# Minibinder variants against Ribonuclease HI

A leucine on a helix of Ribonuclease HI from Alphaproteobacteria sat where both helices of a 64-residue minibinder met this target. Beside it lay strands bearing phenylalanines and positively charged side chains. All structures and outcomes described here were computed, and none was measured in an experiment.

Target sequence: MPEPLKLFFDGGCRPNPGRMSVAVFARGIPYVDLDKGTGDNSDAEWLALIHAMEVARTLGATDLVLLGDSMLVVTQATGKAKCRSPELRAHLARFDELKTHFTRLRIRHTGRTSNLAGIALERALDAEAALAHRAEITG

Starting binder: QDYFAIMEPLALLIIDLEHPGDEDGKGGLYPTPEARARSSRRARRAFERVYRRYRRAYRREEAQ

Predicted structure:
């Protein structure tokens, strides 16, 4: 029996609301998208979960463990909390659609300090900021 | 020094130790709650040591 693919996910925006960014970390590789459009932190976390599922499809995985530090998204995706806004319900509908492509899918909460997607996202955002600053002073 | 290559297996080990009811028949080397707790603490301490090294290298506190 093949091993499940384990994927960390994290998303957020600063300012909130504002530009959303997401990251997935799986099998030693970060998958980062620094601009998912405008939204809030909850939207960004949901988009990160969805991004992890899309990455998993690209990698050909059918048995997933999704690891995130947002209790809200974890409880909403597992049916323990309701999605009340139209935006959150749309994310849940997309999640349910994508879920049909996997034979098994589990979602587990992980602590923020050990969420490798969050660590990778911070690194990518800091690198972007450093590059922008360097461009300002280099001329 | 790819710190993520060190941190990833530790983070995954921590998760497996903390979710014993969901394991896919792997890592059944910890038959008691006490053994799992000891291993979890070791894994977390190792992760924290690597993470601190990563943070110091990342901050680049060179010009002081």
């Amino acid at each position: 029996m093949p091993e499940p693919l384990k994927l960390f996910f994290d998303g957020g925006c600063r300012p909130n609301p504002g530009r959303m960014s997401v990251a997935v970390f799986a099998r030693g590789i970060p998958y980062v998208d620094l601009d998912k459009g405008t939204g809030d932190n909850s939207d960004a976390e949901w988009l990160a979960l969805i991004h992890a599922m899309e990455v998993a499809r690209t990698l050909g995985a059918t048995d997933l463990v999704l690891l995130g530090d947002s209790m809200l998204v974890v409880t909403q995706a597992t049916g323990k909390a309701k999605c009340r806004s139209p935006e959150l319900r749309a994310h849940l509908a997309r999640f349910d659609e994508l879920k049909t492509h996997f034979t098994r899918l589990r979602i587990r909460h992980t602590g923020r300090t050990s969420n490798l997607a969050g660590i990778a996202l911070e690194r990518a955002l800091d690198a972007e900021a450093a590059l922008a600053h360097r461009a300002e002073i280099t001329g | 020094q790819d710190y993520f290559a060190i941190m990833e297996p530790l983070a995954l080990l921590i998760i497996d130790l903390e979710h014993p009811g969901d394991e896919d028949g792997k890592g059944g080397l910890y038959p008691t709650p006490e053994a799992r707790a000891r291993s979890s603490r070791r894994a977390r301490r190792a992760f924290e040591r690597v993470y601190r090294r990563y943070r110091r290298a990342y901050r680049r506190e060179e010009a002081q």

That target leucine, Leu116, was initially covered by the binder's Glu8, Ala11 and Phe47. Binder helix 1 also crossed the target's strands, while helix 2 ran alongside target Ile119, Arg123 and Asp126. Each variant was made by mutating the working design, meaning the best-ranked binder up to that point.

## 1. E62L

E62L gave a far better predicted binder and became the working design. Glu62, near the end of helix 2, had no stable contact, whereas leucine grazed target Asp126. Binder Phe4 and Tyr54 also gained contacts with target Arg123, and binder Met7 with target Ile119. Removing a negative charge near an aspartate may have let the helices settle more closely.

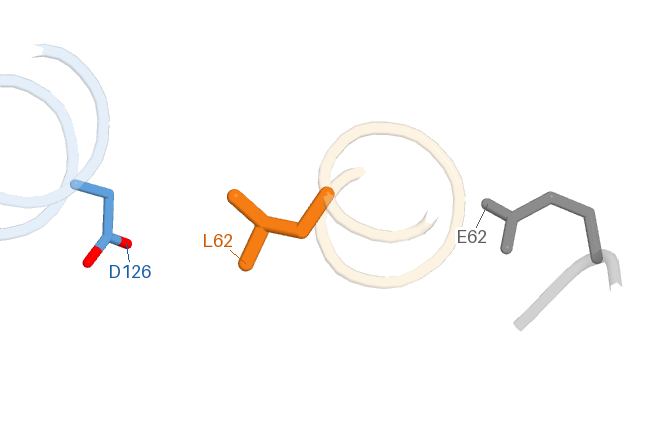
E62L near target Asp126, with the old binder laid onto the new pose (old side chain gray, new one orange, target residues blue). Dashes in these pictures mark polar contacts in a single prediction; some don't hold up in repeat predictions, and the text doesn't count them.

## 2. F47S

F47S ranked far worse and was dropped. Phe47 on helix 2 had rested against target Thr113, Ser114 and Leu116, and with serine there the binder could not be placed reliably. A small hydroxyl side chain probably could not replace the ring's nonpolar cover.

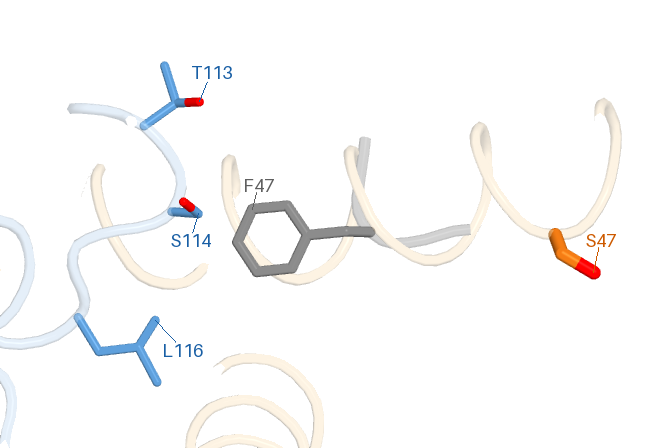
F47S laid onto the earlier design's pose, beside target Thr113, Ser114 and Leu116.

## 3. L12M/Y51W

L12M/Y51W was expected to hurt greatly and was not kept. On helix 1, Met12 met target Lys6 and Phe8 as leucine had, and on helix 2, Trp51 retained tyrosine's contact with target Ile119. These unchanged contacts did not explain the loss, and neither mutation was tested alone.

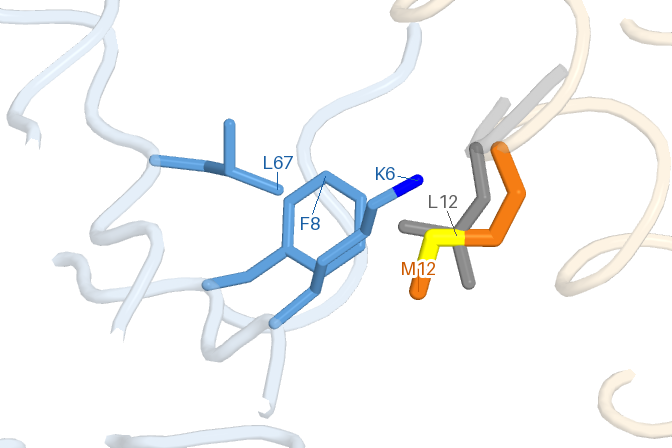
L12M with target Lys6, Phe8 and Leu67.

## 4. F4I/E8T

F4I/E8T, both on helix 1, made a far poorer predicted binder and was discarded. Phe4 had nestled against target Phe25, Ile119 and Arg123, while Glu8 had hydrogen-bonded to the target backbone at Arg27 and Gly28. The variant had no dependable pose. Both replacements were shorter and may have fallen short of these partners, though their effects could not be separated.

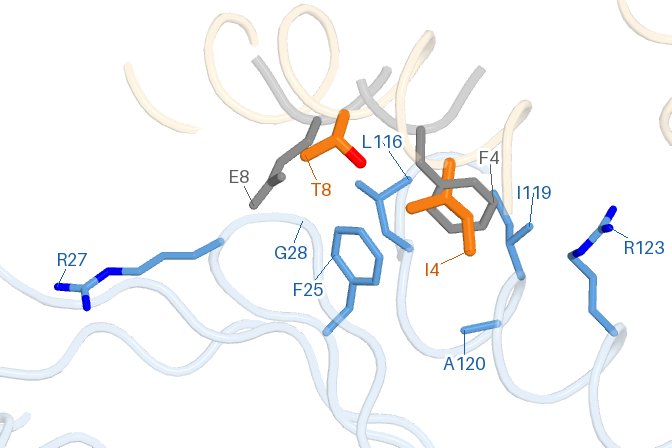
F4I/E8T laid onto the earlier design's pose, with target residues including Phe25, Arg27, Gly28 and Ile119.

## 5. I15S/S40L/Y58L

I15S/S40L/Y58L ranked better, and all three mutations were carried forward. On helix 1, Ile15 had touched target Leu67 and Thr110, whereas serine hydrogen-bonded to target Arg108. On helix 2, position 40 had no lasting contact in either form. Leu58 stayed against target Arg123 but lacked tyrosine's hydrogen bond to target Asp126, which now formed a salt bridge with binder Arg55.

Binder Tyr54 and Glu61 lost polar links to target Arg123, and binder Phe47 left target Thr113 while gaining Ile119. The new pairings may have outweighed the losses, but no single mutation could be credited.

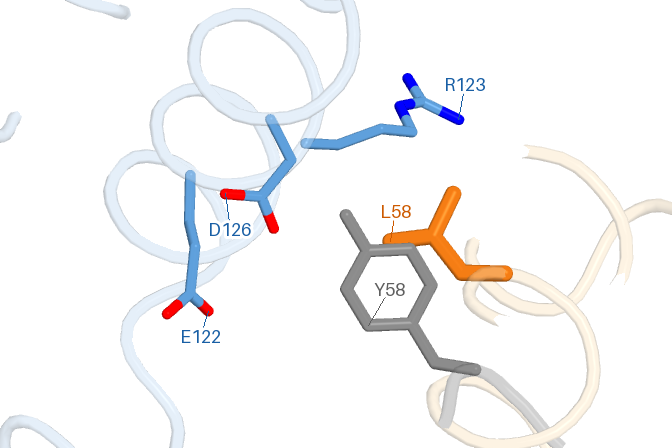
Y58L with target Glu122, Arg123 and Asp126.

## 6. L12Y/L62K

L12Y/L62K was a poorer predicted binder and was set aside. Tyr12 preserved leucine's contacts with target Lys6 and Phe8. Leu62 had by now lain against target Asp126 and Ala127, while lysine formed a salt bridge with Asp126 and left Ala127. Binder Arg55 lost its own bridge to that aspartate, and binder Leu58 and Gln64 lost contacts too. Lysine may merely have displaced an existing partner, although Tyr12 could also have been responsible.

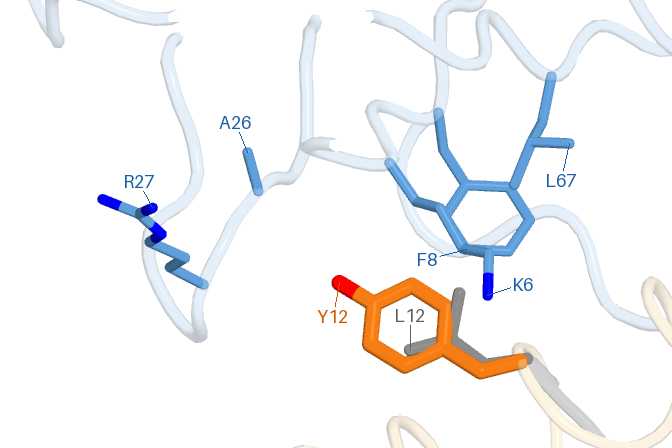
L12Y among target residues including Lys6, Phe8 and Leu67.

## 7. S39A

S39A ranked about the same, so the working design stood. Neither side chain at this helix 2 position engaged the target. A new hydrogen bond from binder His19 to the backbone of target His109 brought no evident benefit.

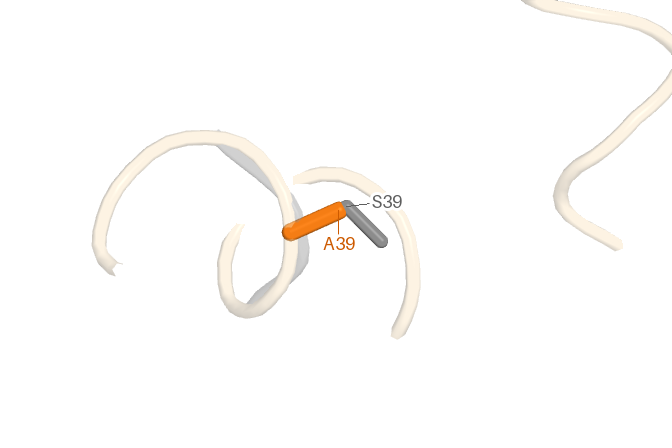
S39A, with no target residue near enough to draw.

## 8. Q1M

Q1M was expected to make little difference and was not adopted. The binder's first residue made no persistent target contact as either glutamine or methionine.

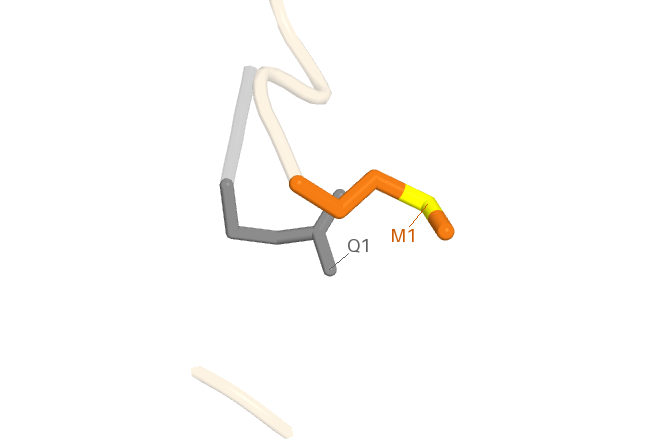
Q1M, with no target residue within drawing range.

## 9. D16N

D16N left the ranking essentially unchanged, and Asp16 stayed. This helix 1 aspartate had formed salt bridges with target Lys6 and Arg108, while neutral asparagine hydrogen-bonded to Arg108. A polar contact apparently sufficed without the charge.

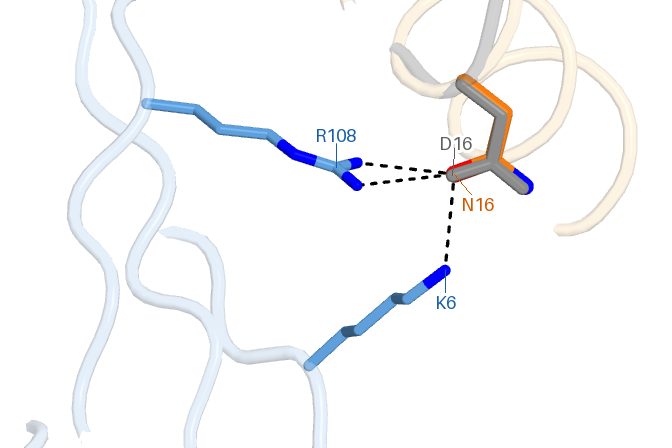
D16N with target Lys6 and Arg108.

## 10. K26D/P31S

K26D/P31S was a comparable predicted binder and was not retained. Both positions lay in the loop between the binder's helices, without steady target contacts before or after. The bond from binder His19 to the backbone of target His109 appeared again.

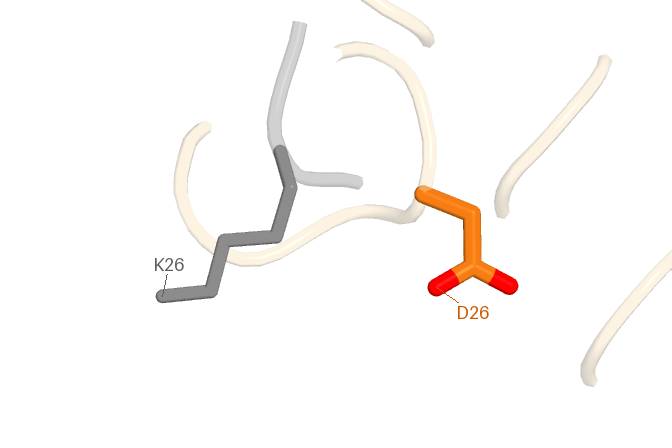
K26D, with the old binder laid onto the new pose and no target residue close enough to show.

## 11. R55H

R55H ranked roughly level with the working design, which kept Arg55. Histidine on helix 2 gave up arginine's salt bridges to target Glu122 and Asp126. Those bridges seemed to add little, perhaps because water competes well for surface charges.

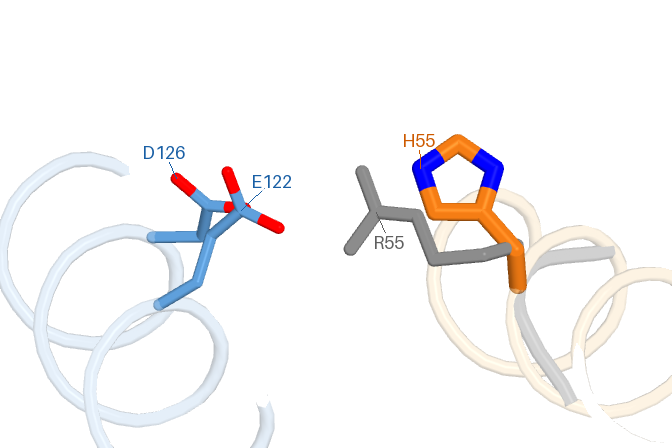
R55H with target Glu122 and Asp126.

## 12. A11T/Y54Q

A11T/Y54Q ranked far worse and was dropped. Ala11 on helix 1 had fitted against target Phe8 and Leu116, whereas threonine touched Phe8 and Ser114. On helix 2, Gln54 lost tyrosine's contact with target Ile119. Among other shifts, binder Phe47 came away from target Leu116 and Ile119. Crowding at position 11, loss of the ring at 54, or both may have disturbed the nonpolar interface.

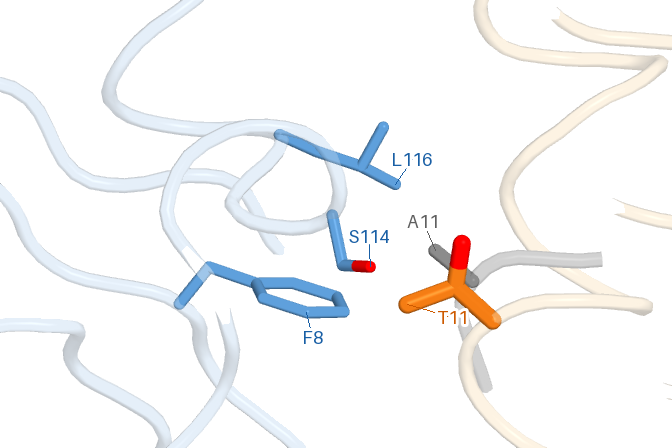
A11T with target Phe8, Ser114 and Leu116.

## 13. A11Y/L12D

A11Y/L12D was expected to hurt severely and was rejected. Binder Ala11 and Leu12 had both lain against target Phe8, and the variant could not be positioned with confidence. A bulky ring in alanine's space and a charge beside Phe8 were both plausible causes.

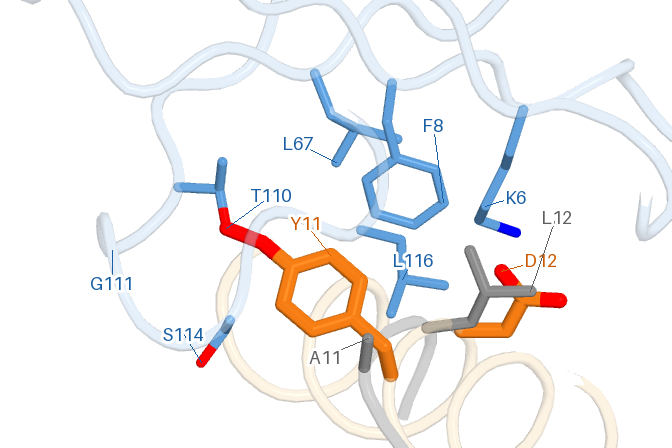
A11Y/L12D among target residues including Lys6, Phe8, Ser114 and Leu116.

## 14. G25S/A43V

G25S/A43V was expected to help and became the working design. In the loop, Ser25 lightly brushed target Arg108, where glycine had made no stable contact. Position 43 on helix 2 engaged the target in neither form. The backbone of binder Glu23 gained a hydrogen bond to target Arg106. Serine may have steadied the loop, or valine the binder's fold, but neither was tested separately.

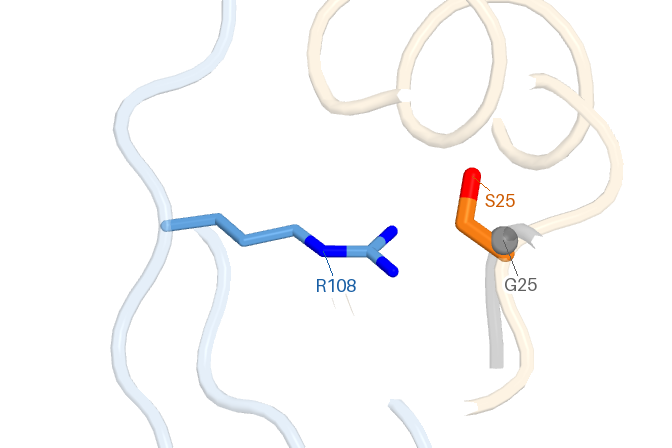
G25S beside target Arg108.

## 15. E23D/A63K

E23D/A63K produced no clear change in rank and was not carried forward. In the loop, Asp23 kept glutamate's salt bridge to target Arg104 and its backbone bond to target Arg106, so either acid seemed adequate. Lys63, at the end of helix 2, lost only alanine's glancing contact with target Arg134.

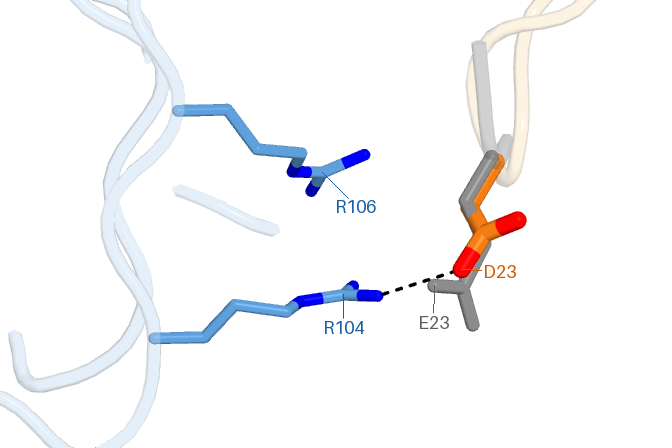
E23D with target Arg104 and Arg106.

## 16. F4W/A11R/Y54W

F4W/A11R/Y54W was a far poorer predicted binder and was discarded. Trp4 kept phenylalanine's partners except target Arg123, which Trp54 now touched along with target Ile119. Arg11 retained alanine's contacts and added hydrogen bonds to target Thr110 and Ser114, while binder Arg55 lost its bridge to target Asp126. The contacts did not readily explain so large a drop, though three bigger side chains may have strained the fit.

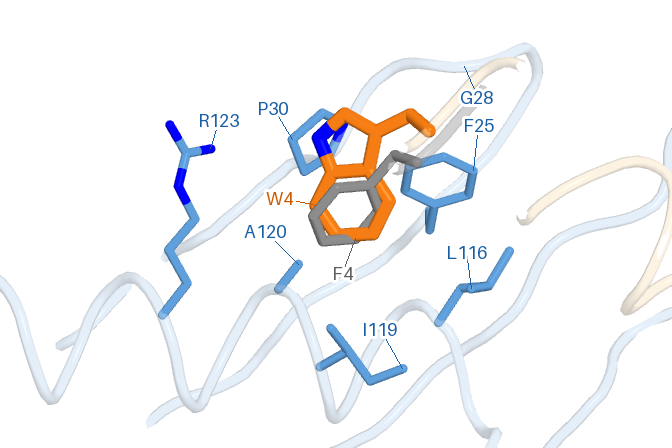
F4W among target residues including Phe25, Ile119, Ala120 and Arg123.

## 17. A11Q

A11Q ranked worse, so Ala11 remained. Glutamine still touched target Phe8 and added a hydrogen bond to target Ser114. However, both it and binder Phe47 lost contact with target Leu116, which binder Met7 now reached. This single mutation suggested that a small side chain suited position 11, consistent with the variants carrying threonine, tyrosine or arginine there.

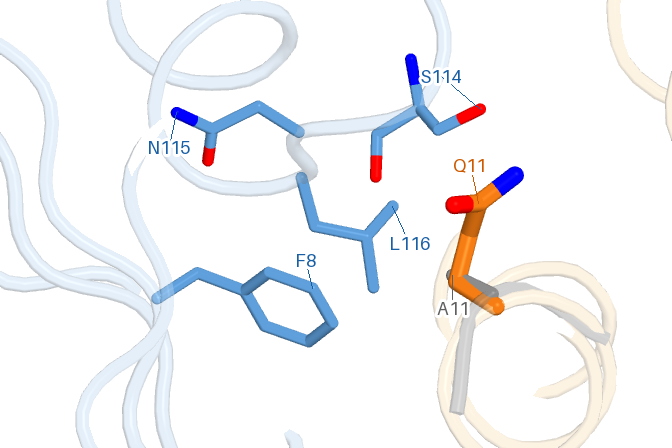
A11Q with target Phe8, Ser114, Asn115 and Leu116.

## The resulting design

Variant 14 was the best overall, carrying I15S/G25S/S40L/A43V/Y58L/E62L. It ranked far better than the start, and its interface was predicted with confidence.

Final binder: QDYFAIMEPLALLISDLEHPGDEDSKGGLYPTPEARARSLRRVRRAFERVYRRYRRALRRELAQ

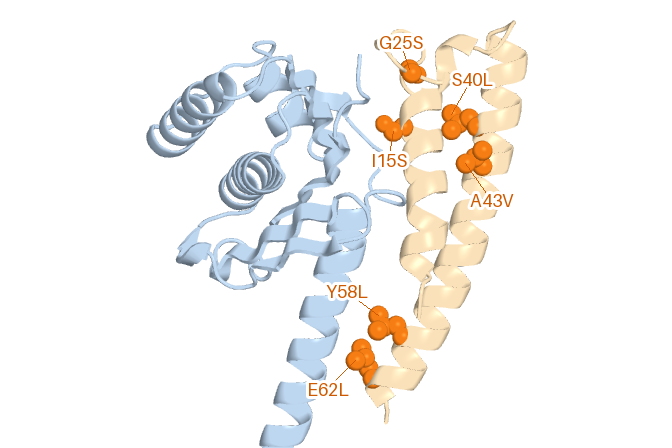
The final complex, with the target pale blue, the binder pale orange and side chains that differ from the start as orange spheres.

## What the predictions favored

The predictions favored nonpolar cover over target Phe8, Phe25, Leu116 and Ile119. The binder supplied it through aromatic Phe4, Phe47, Tyr51 and Tyr54, aliphatic Leu12 and small Ala11, with Glu8 reaching the target backbone. Among these, only positions 11 and 47 were tested alone. The clearest single gain came from leucine in place of glutamate at binder position 62, near target Asp126.

Around this core, polar and acidic binder residues at 15, 16 and 22 to 24 faced target Lys6, Arg104, Arg106 and Arg108, although the salt bridges of binder Asp16 and Arg55 each appeared dispensable. The predictions argued against replacing the ring at 47 with a small polar group, shortening 4 and 8 together, or enlarging 11, even when that added a hydrogen bond.